# Reading a nanobody interface, one replacement at a time

The surface in question is a patch of helices joined by an acidic loop, on an OmpR/PhoB-type domain-containing protein from Erysipelotrichaceae bacterium. Domains of this family typically bind DNA. The binder is a nanobody, numbered here sequentially along its chain. All structures and all verdicts on binding below are computed; nothing has been measured in a laboratory.

Target sequence: MEINMKLHLNKETRTVTSNGKSSRLTPIEYDILSYLMKHEDEVKSPEEIYQNVWKDDPFDCHLVISVHMRHIREKIEINPSRPQLIRVLRGKGYRFRESE

Starting nanobody, the first template: QVQLVETGGGSVQAGDSLTLSCAASERNLSNTIMGWYRQVPGKEREPVAALLPDSGGTNYADSVEGRFTISRDNAKNTMYLRMSSLKPEDTAVYYCAARNVLMRTKRYAYWGQGTQVTVSS

Computed backbone of the complex, before any changes:
């Protein structure tokens, strides 16, 4: 089923298209974004995200996730400093929601 | 290759403060976490503190939170660990380390040689 979404994720090229702009994702960025999109509207902690992608819970996981999240937002958000698609819920984690 | 050099270790008494420095030879601080680990002989290295230089984000082990502060000086390409209210349990070799977060690896790739901190009761 095709949904008229602002964001389109191509698995084979690891490319995201957002508002007519296409960007290549690193394998890690793709895995993070696809995980959040699969769990739309759910809050995922940095630990949950890290464990899904790396299969481990390191001491510094929230710092690692913050770097990748910044890069993903630069590729999918109209304004990365005021994100609409991936929002942080302080003390809890990240949530993907396309209709916000 | 990145070289990391720790300085500032020494012997102090419980309750004293001490600041460790970590100078990096070729650090691009983007996408890199810098950290302090410590090791007591016969035990595995354990994390103490981590810093993401670009954002200033930090994390601390529970045993040092409130007593230790990690920071950096971009102009000198140097990271610091300010240790206050030192306890005999803080006695260890302290290592600075660096990890490139863009790699899928789980391990810090670069390590210094270590600096000894000894806290007498």
């Amino acid at each position: 089923m095709e949904i008229n979404m602002k964001l389109h994720l191509n698995k084979e090229t690891r490319t995201v298209t957002s508002n007519g702009k296409s960007s290549r994702l690193t394998p890690i960025e793709y895995d993070i974004l696809s995980y959040l999109m699969k769990h739309e509207d759910e809050v995922k902690s940095p630990e949950e995200i890290y464990q899904n992608v790396w299969k481990d819970d390191p001491f510094d996981c929230h710092l690692v996730i913050s770097v990748h999240m910044r890069h993903i937002r630069e590729k999918i958000e109209i304004n990365p400093s005021r994100p609409q698609l991936i929002r942080v819920l302080r003390g809890k984690g990240y949530r993907f929601r396309e209709s916000e | 290759q990145v070289q990391l050099v720790e300085t500032g270790g020494g012997s102090v008494q419980a309750g004293d403060s001490l600041t460790l420095s970590c100078a990096a030879s070729e650090r691009n601080l983007s996408n890199t976490i810098m950290g302090w680990y410590r090791q007591v002989p016969g035990k595995e290295r354990e994390p103490v503190a981590a810093l993401l230089p670009d954002s200033g984000g930090t994390n601390y082990a529970d045993s040092v939170e409130g007593r230790f502060t990690i920071s950096r000086d971009n102009a000198k390409n140097t990271m610091y660990l300010r240790m206050s209210s030192l306890k005999p349990e803080d006695t260890a070799v302290y290592y600075c380390a660096a990890r490139n977060v863009l790699m899928r690896t789980k391990r810090y790739a670069y390590w210094g040689q270590g600096t000894q901190v000894t806290v007498s009761s």

On the target, Leu63, Val64 and Val67 form a greasy strip along one helix, with His68, Arg70 and His71 nearby. The loop beside it offers Phe59 and the acids Asp56 and Asp60, and another helix supplies Ile28 and Asp31. In the starting nanobody, CDR1 and CDR2 lay Ile33 and Leu52 on the greasy strip, while Pro47 and Ala50 rest against Phe59. CDR3 brings Val101 to Val64 and Val67, and Arg104 to Asp31.

## 1. G57S

Gly57 sits in CDR2 and only grazes the target's Leu63. Serine adds a small hydroxyl. Where is the G57S variant predicted to land relative to the template?

On par, so the template stays as it is. Ser57 still only grazes Leu63, and so small a change at the margin of the interface probably has little to act on.

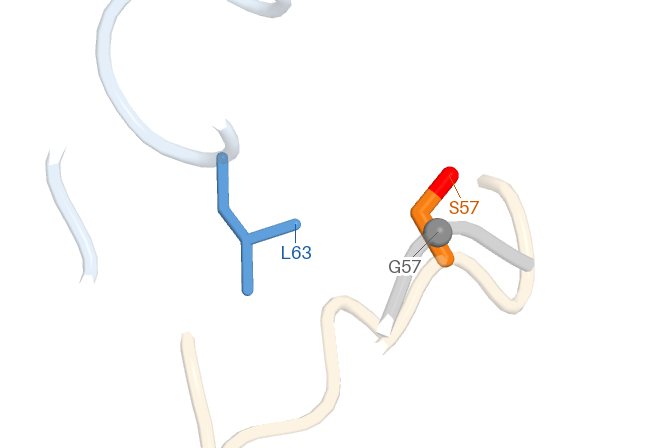
G57S beside the target's Leu63, with the old side chain in gray, the new one in orange and the target in blue. These views use one predicted model apiece and draw its polar contacts as dashes; the text follows the consensus of the predictions, so the two can differ.

## 2. L51F, L102Y and Y108R

Leu51, in CDR2, skims the target's Leu63. In CDR3, Leu102 lightly meets Ile28, His68 and His71, and Tyr108 hydrogen-bonds to Asp60. Would one anticipate the L51F, L102Y, Y108R variant to bind the target less well than the template?

No; comparable binding is predicted, and the template is unchanged. The nanobody shifts on the surface. Phe51 has no steady contact, Tyr102 packs against His68, and Arg108 forms a salt bridge with Asp56 and a hydrogen bond to the backbone of Asp57. Tyr37 and Pro53 gain contacts, but Ile33 leaves Asp60, and Pro47 and Ala50 leave Phe59. The gains and losses may roughly cancel.

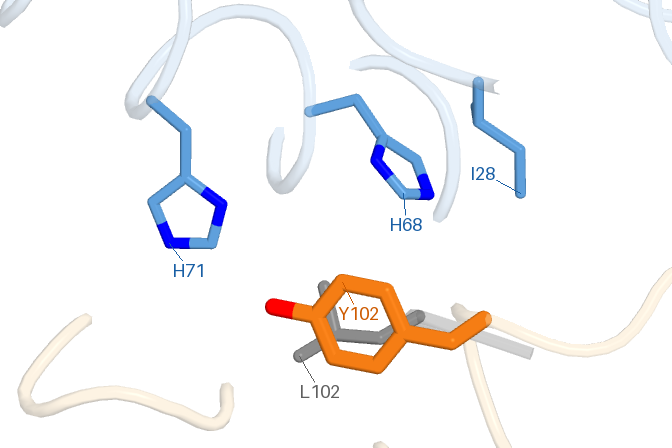
L102Y near the target's Ile28, His68 and His71.

## 3. M34L, T105S and K106R

Met34, in CDR1, has no steady contact with the target. In CDR3, Thr105 grazes Trp54, and Lys106 packs on Asp56 while forming a salt bridge with it. I would be grateful to learn whether the M34L, T105S, K106R variant is expected to keep, gain or lose binding to the target.

It is likely to gain binding, and all three replacements are carried into a new template. Leu34 still has no steady contact, and Ser105 loses its light one. Arg106 keeps the salt bridge with Asp56, as its positive charge allows. Elsewhere, the nanobody's Asp54 gains a salt bridge with Arg70, while Arg99 loses a hydrogen bond to Tyr50. The new charge pair may help, but this design cannot say which replacement matters.

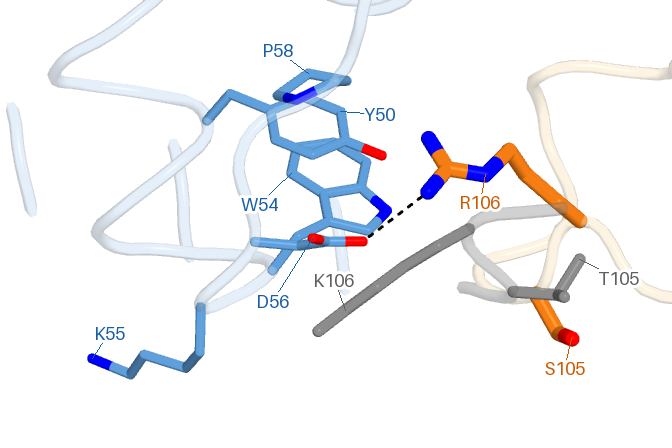
K106R and T105S near the target's Tyr50, Trp54, Lys55, Asp56 and Pro58.

## 4. I33V

Ile33, in CDR1, packs on the target's Asp60, Leu63 and Val64. Valine is also greasy, but one carbon smaller. Where would the model place the I33V variant relative to the template?

On par, by its prediction, and the template keeps Ile33. Val33 still packs on Asp60 and Leu63 but gives up Val64, while Arg99 regains its hydrogen bond to Tyr50. The shorter side chain apparently covers enough of the strip to serve about as well.

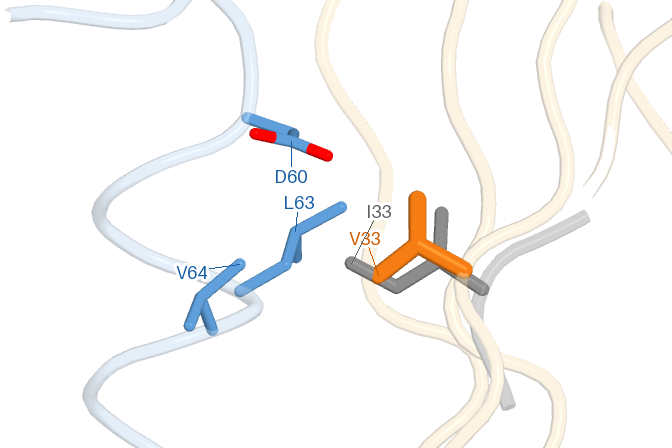
I33V against the target's Asp60, Leu63 and Val64.

## 5. L34M

This design takes one replacement from the current template, Leu34, back to methionine. Leu34 has no steady contact with the target. Would one anticipate the L34M variant to bind less well than the template?

Yes, weaker binding is predicted, and Leu34 stays. Met34 has no steady contact either, so the contacts do not explain the result. Any effect is presumably indirect, through the shape or stability of the nanobody itself. The comparison does suggest that Leu34 contributes to the gain predicted in design 3.

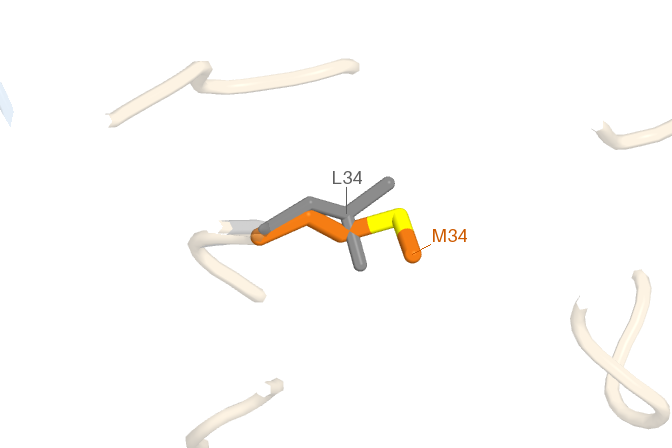
L34M, with no target residue close enough to be drawn.

## 6. N31H, G57I and R99Y

In the current template, Asn31 of CDR1 packs on the target's Val67 and hydrogen-bonds to Arg70 and His71. Gly57 grazes Leu63, and Arg99 of CDR3 forms a salt bridge with Asp60. Is the N31H, G57I, R99Y variant expected to keep, gain or lose binding to the target?

It is likely to lose binding, so none of the three is kept. The nanobody shifts, and neither His31 nor Ile57 has a steady contact. Tyr99 hydrogen-bonds to Tyr50 and Trp54 and packs on Phe59 and Val64, yet Pro47 and Ala50 come away from Phe59. The missing polar contacts of Asn31 may contribute, though the replacements cannot be separated.

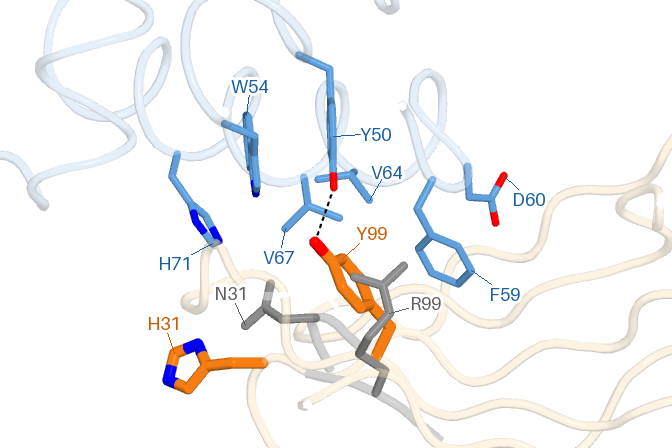
R99Y and N31H near the target's Tyr50, Trp54, Phe59, Asp60, Val64, Val67 and His71.

## 7. N28D, I33V and M103H

Asn28, in CDR1, has no steady contact. Ile33 packs on the target's Asp60, Leu63 and Val64, and Met103 of CDR3 grazes Ile28. Where is the N28D, I33V, M103H variant expected to land relative to the template?

On par, and the template does not change. Asp28 remains without a steady contact, Val33 again keeps Asp60 and Leu63 but not Val64, and His103 lightly meets Ile28 and Trp54. The main contacts survive, which fits an even result.

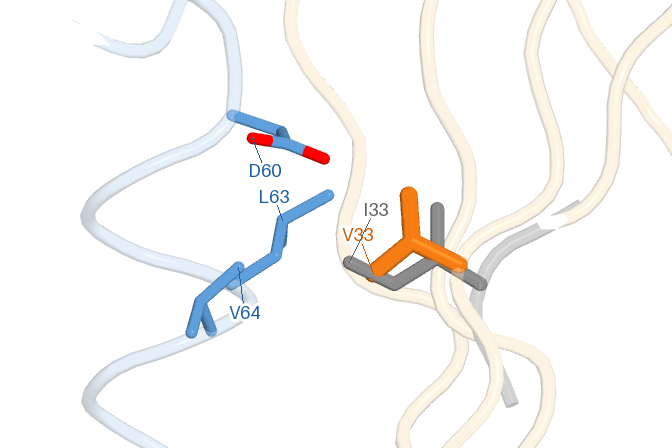
I33V, as part of this triple variant, near the target's Asp60, Leu63 and Val64.

## 8. I33P, A50L and V101N

All three positions touch the target in the template. Ile33 packs on Asp60, Leu63 and Val64, and Ala50 on Phe59. Val101 packs on Val64 and Val67, and its backbone hydrogen-bonds to His68. Would one anticipate the I33P, A50L, V101N variant to bind less well?

Yes, much weaker binding is predicted, and the template stands. The model finds no placement it can trust, so there are no new contacts to read. One plausible factor is that asparagine sets a polar group where Val101 met two greasy valines, but the three changes are not separated.

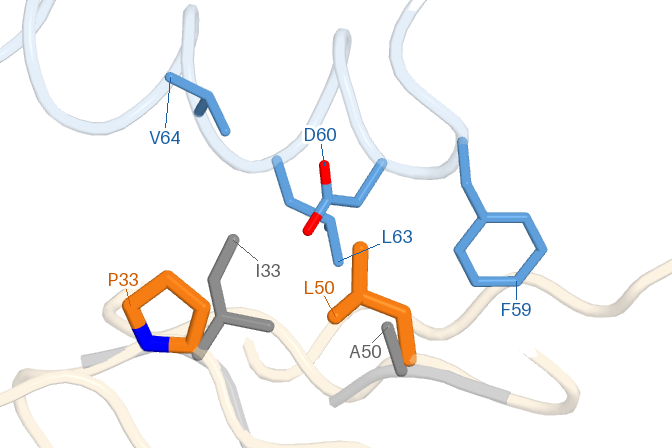
A50L and I33P, laid onto the earlier design's pose, near the target's Phe59, Asp60, Leu63 and Val64.

## 9. L52W, T58R and N59D

These replacements all fall in CDR2. Leu52 packs on the target's Leu63 and Val67, and the backbone of Thr58 hydrogen-bonds to His62. Asn59 packs on Phe59 and His62, and its side chain hydrogen-bonds to the backbone of Phe59. Is the L52W, T58R, N59D variant likely to keep, gain or lose binding?

It is likely to lose binding, by a large margin, and nothing is carried forward. Again the model gives no reliable pose. Tryptophan is far bulkier than leucine and may not fit the space Leu52 fills, though either of the other changes could also be to blame.

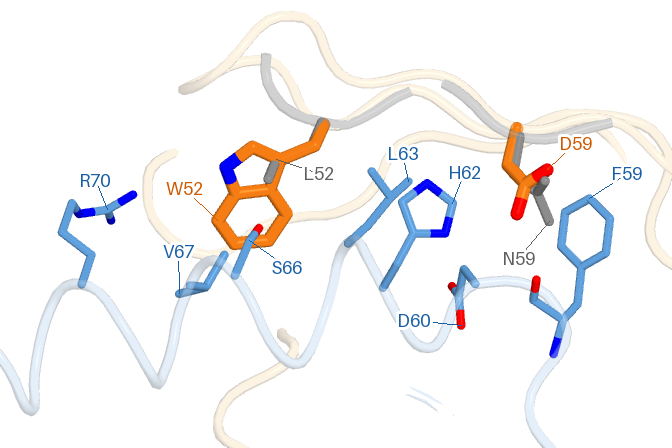
N59D and L52W, laid onto the earlier design's pose, near the target's Phe59, Asp60, His62, Leu63, Ser66, Val67 and Arg70.

## 10. I33V, G57S and M103H

Each of these replacements has appeared before, but not in this combination. Ile33 packs on the target's Asp60, Leu63 and Val64, Gly57 grazes Leu63, and Met103 grazes Ile28. Where does the model put the I33V, G57S, M103H variant relative to the template?

Above it, by prediction, and all three replacements enter the new template. Yet the listed contacts hardly improve: Val33 keeps Asp60 and Leu63 without Val64, and Ser57 and His103 touch only lightly. The contacts therefore leave the gain unexplained, and it belongs to the combination.

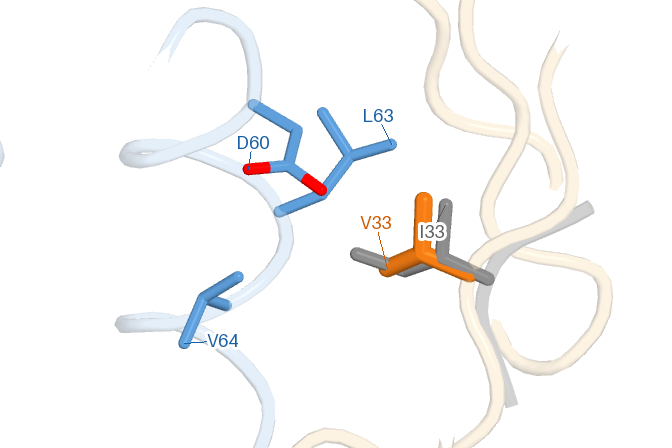
I33V near the target's Asp60, Leu63 and Val64.

## 11. N31S, L51V and H103Y

Asn31 packs on the target's Val67 and hydrogen-bonds to Arg70 and His71. Leu51 grazes Leu63, and His103 grazes Ile28. Would one anticipate the N31S, L51V, H103Y variant to bind less well than the template?

Yes, weaker binding is predicted, and the template is retained. Ser31 only skims Val67 and His71, Val51 still grazes Leu63, and Tyr103 lightly meets Ile28 and Trp54. Serine is shorter than asparagine, and the polar contacts it fails to keep may account for part of the loss.

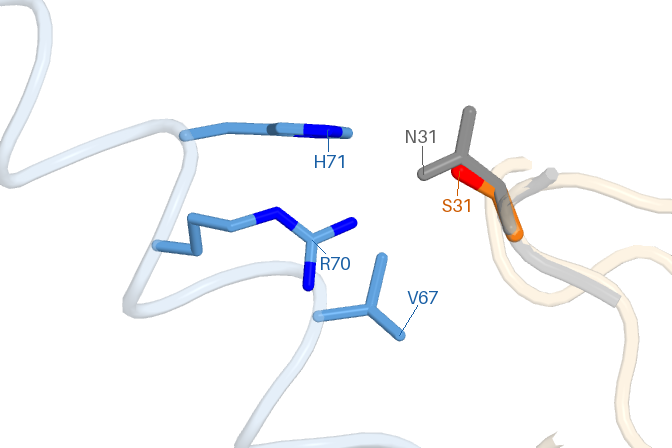
N31S near the target's Val67, Arg70 and His71.

## 12. N31D, V33I and R99H

Asn31 has the same contacts with Val67, Arg70 and His71. Val33 packs on the target's Asp60 and Leu63, and Arg99 forms a salt bridge with Asp60. I would be grateful to learn whether the N31D, V33I, R99H variant is expected to keep, gain or lose binding.

It is likely to lose a great deal, and the template is unchanged. Asp31 merely skims His71. Ile33 packs on Leu63, Val64 and Val67, and His99 on Phe59. Pro47 and Ala50 lose Phe59, and Leu52 loses Val67. The loss of Asn31's hydrogen bonds may again contribute, but no single replacement can be blamed.

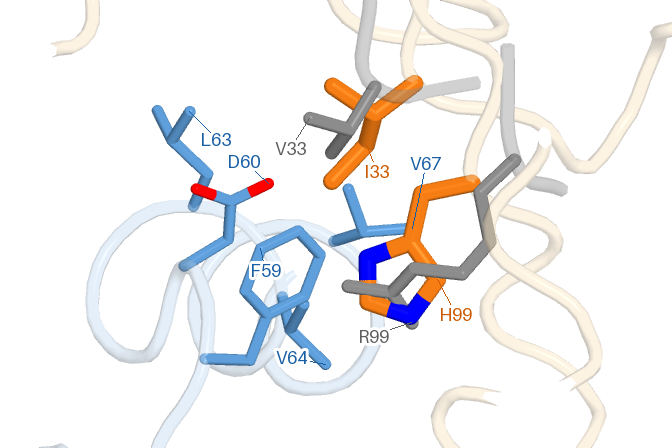
V33I and R99H near the target's Phe59, Asp60, Leu63, Val64 and Val67.

## 13. A50R, H103W and R106I

Ala50 packs on the target's Phe59, and His103 grazes Ile28. Arg106, carried since design 3, now forms a salt bridge with Asp60. Where is the A50R, H103W, R106I variant predicted to land relative to the template?

Far below it, so the template keeps its residues. Arg50 takes up a salt bridge with Asp60 and packs on Leu63. The backbones of Trp103 and Ile106 hydrogen-bond to Trp54 and Asp56, respectively, and Ile106 packs on Phe59. But the nanobody shifts, and Asn31 loses its contacts with Val67, Arg70 and His71. The new contacts apparently do not repay that displacement.

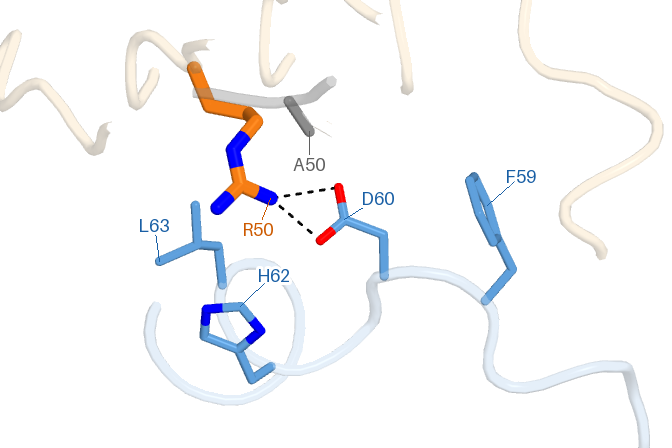
A50R near the target's Phe59, Asp60, His62 and Leu63.

## 14. R99Y

Arg99 forms a salt bridge with the target's Asp60, a loop acid that Arg106 also engages. Tyrosine removes the charge and brings an aromatic ring. Would one anticipate the R99Y variant to bind less well than the template?

No; better binding is predicted, and Tyr99 joins the template. It only lightly touches Trp54 and Val64, so the contacts alone hardly account for the gain. An aromatic ring may simply suit these neighbors better than a charged chain does. In design 6 the same replacement came with two others and a shifted pose.

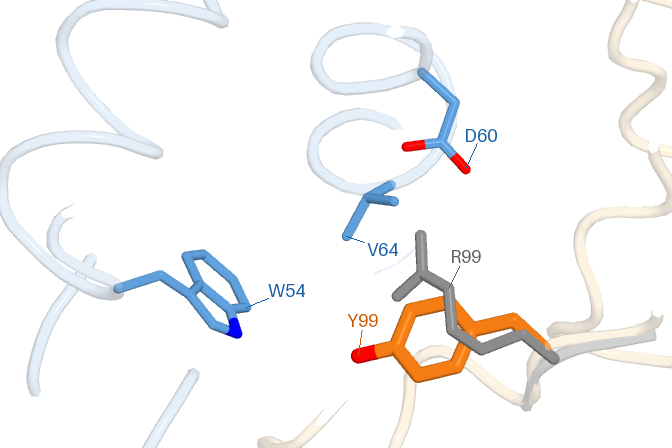
R99Y near the target's Trp54, Asp60 and Val64.

## 15. N31Q, D54P and L102I

Asn31 packs on the target's Val67 and hydrogen-bonds to Arg70 and His71. Asp54, in CDR2, forms a salt bridge with Arg70, and Leu102 lightly meets Ile28, His68 and His71. Is the N31Q, D54P, L102I variant expected to keep, gain or lose binding?

It is likely to lose binding, by a large margin, and the template remains. No dependable pose emerges. Proline carries no charge and cannot replace the salt bridge to Arg70, which may be part of the problem, though the three effects remain entangled.

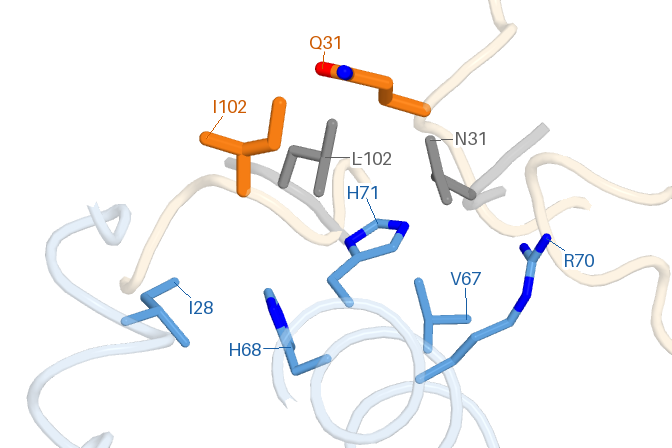
L102I and N31Q near the target's Ile28, Val67, His68, Arg70 and His71.

## 16. L52I, Y99R and R104T

Leu52 packs on the target's Leu63 and Val67, and Tyr99 lightly touches Trp54 and Val64. Arg104 packs on Ile28, forms a salt bridge with Asp31 and hydrogen-bonds to the backbone of Val53, while its own backbone bonds to Trp54. Where would the L52I, Y99R, R104T variant be expected to land relative to the template?

Far below it, and the template holds. The model offers no trustworthy pose. Threonine is uncharged and cannot form the salt bridge with Asp31, a likely contributor, although the other two changes may matter too.

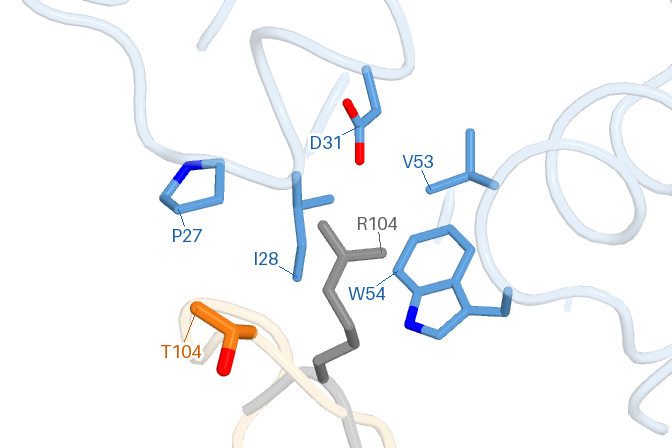
R104T near the target's Pro27, Ile28, Asp31, Val53 and Trp54.

## 17. N28D, Y99H and A109F

Asn28 and Ala109, the latter in CDR3, have no steady contact with the target. Tyr99 lightly touches Trp54 and Val64. Would one anticipate the N28D, Y99H, A109F variant to bind less well than the template?

Yes, much weaker binding is predicted, and the template is left as it was. His99 hydrogen-bonds to Asp60, while Asp28 and Phe109 remain without steady contacts. Meanwhile, Arg106 loses both its salt bridge with Asp60 and its packing on Pro58, and Asn59 no longer packs on His62. Trading a salt bridge for a hydrogen bond may be costly here, but Y99H and A109F are not separated.

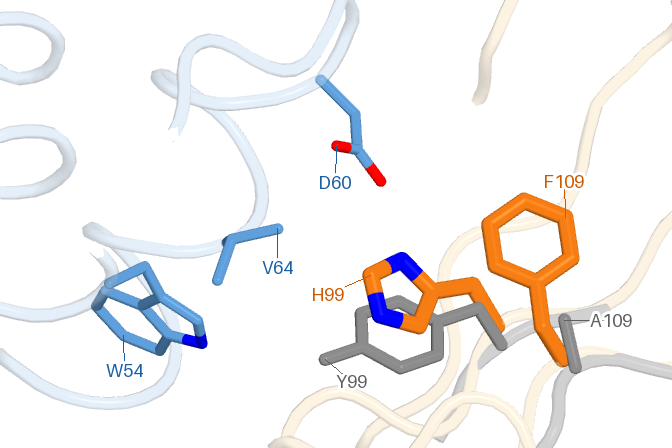
Y99H and A109F near the target's Trp54, Asp60 and Val64.

## The design that remains

The best design overall is the template set by design 14. It carries I33V, M34L, G57S, R99Y, M103H, T105S and K106R, and is predicted to bind far better than the starting nanobody.

Final nanobody: QVQLVETGGGSVQAGDSLTLSCAASERNLSNTVLGWYRQVPGKEREPVAALLPDSGSTNYADSVEGRFTISRDNAKNTMYLRMSSLKPEDTAVYYCAAYNVLHRSRRYAYWGQGTQVTVSS

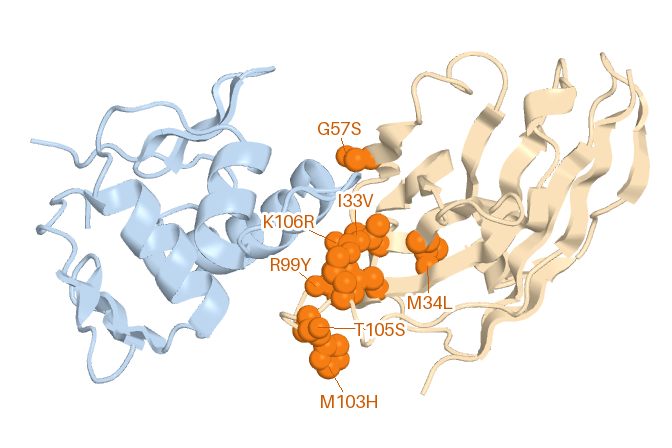
The whole final complex, with the target in pale blue, the nanobody in pale orange and the side chains that differ from the start as orange spheres.

## What this target wants from a binder

The predictions favor a compact, greasy center with charged and polar contacts around it. Val33, Leu52 and Val101 cover Leu63, Val64 and Val67, while Pro47 and Ala50 rest against Phe59. Position 33 accepts isoleucine or valine about equally when changed alone. Proline at 33, asparagine at 101 and tryptophan at 52 appear only in failing combinations, so they call for caution rather than a firm ban.

Around that center, charges should oppose those of the target. Arg104 answers Asp31, Arg106 answers Asp60, and Asp54 answers Arg70. Each variant that removes one of these charged side chains is predicted to be far worse, though always alongside other changes. Asn31 seems worth keeping for its contacts with Val67, Arg70 and His71: histidine, serine, aspartate and glutamine all appear there in weaker variants, but never alone.

Two lessons rest on single replacements. Tyrosine is favored over arginine at 99, and leucine over methionine at 34, where no target contact explains the preference. What the predictions most advise against is disturbing several contact residues at once, since new contacts often fail to make up for a displaced or uncertain pose.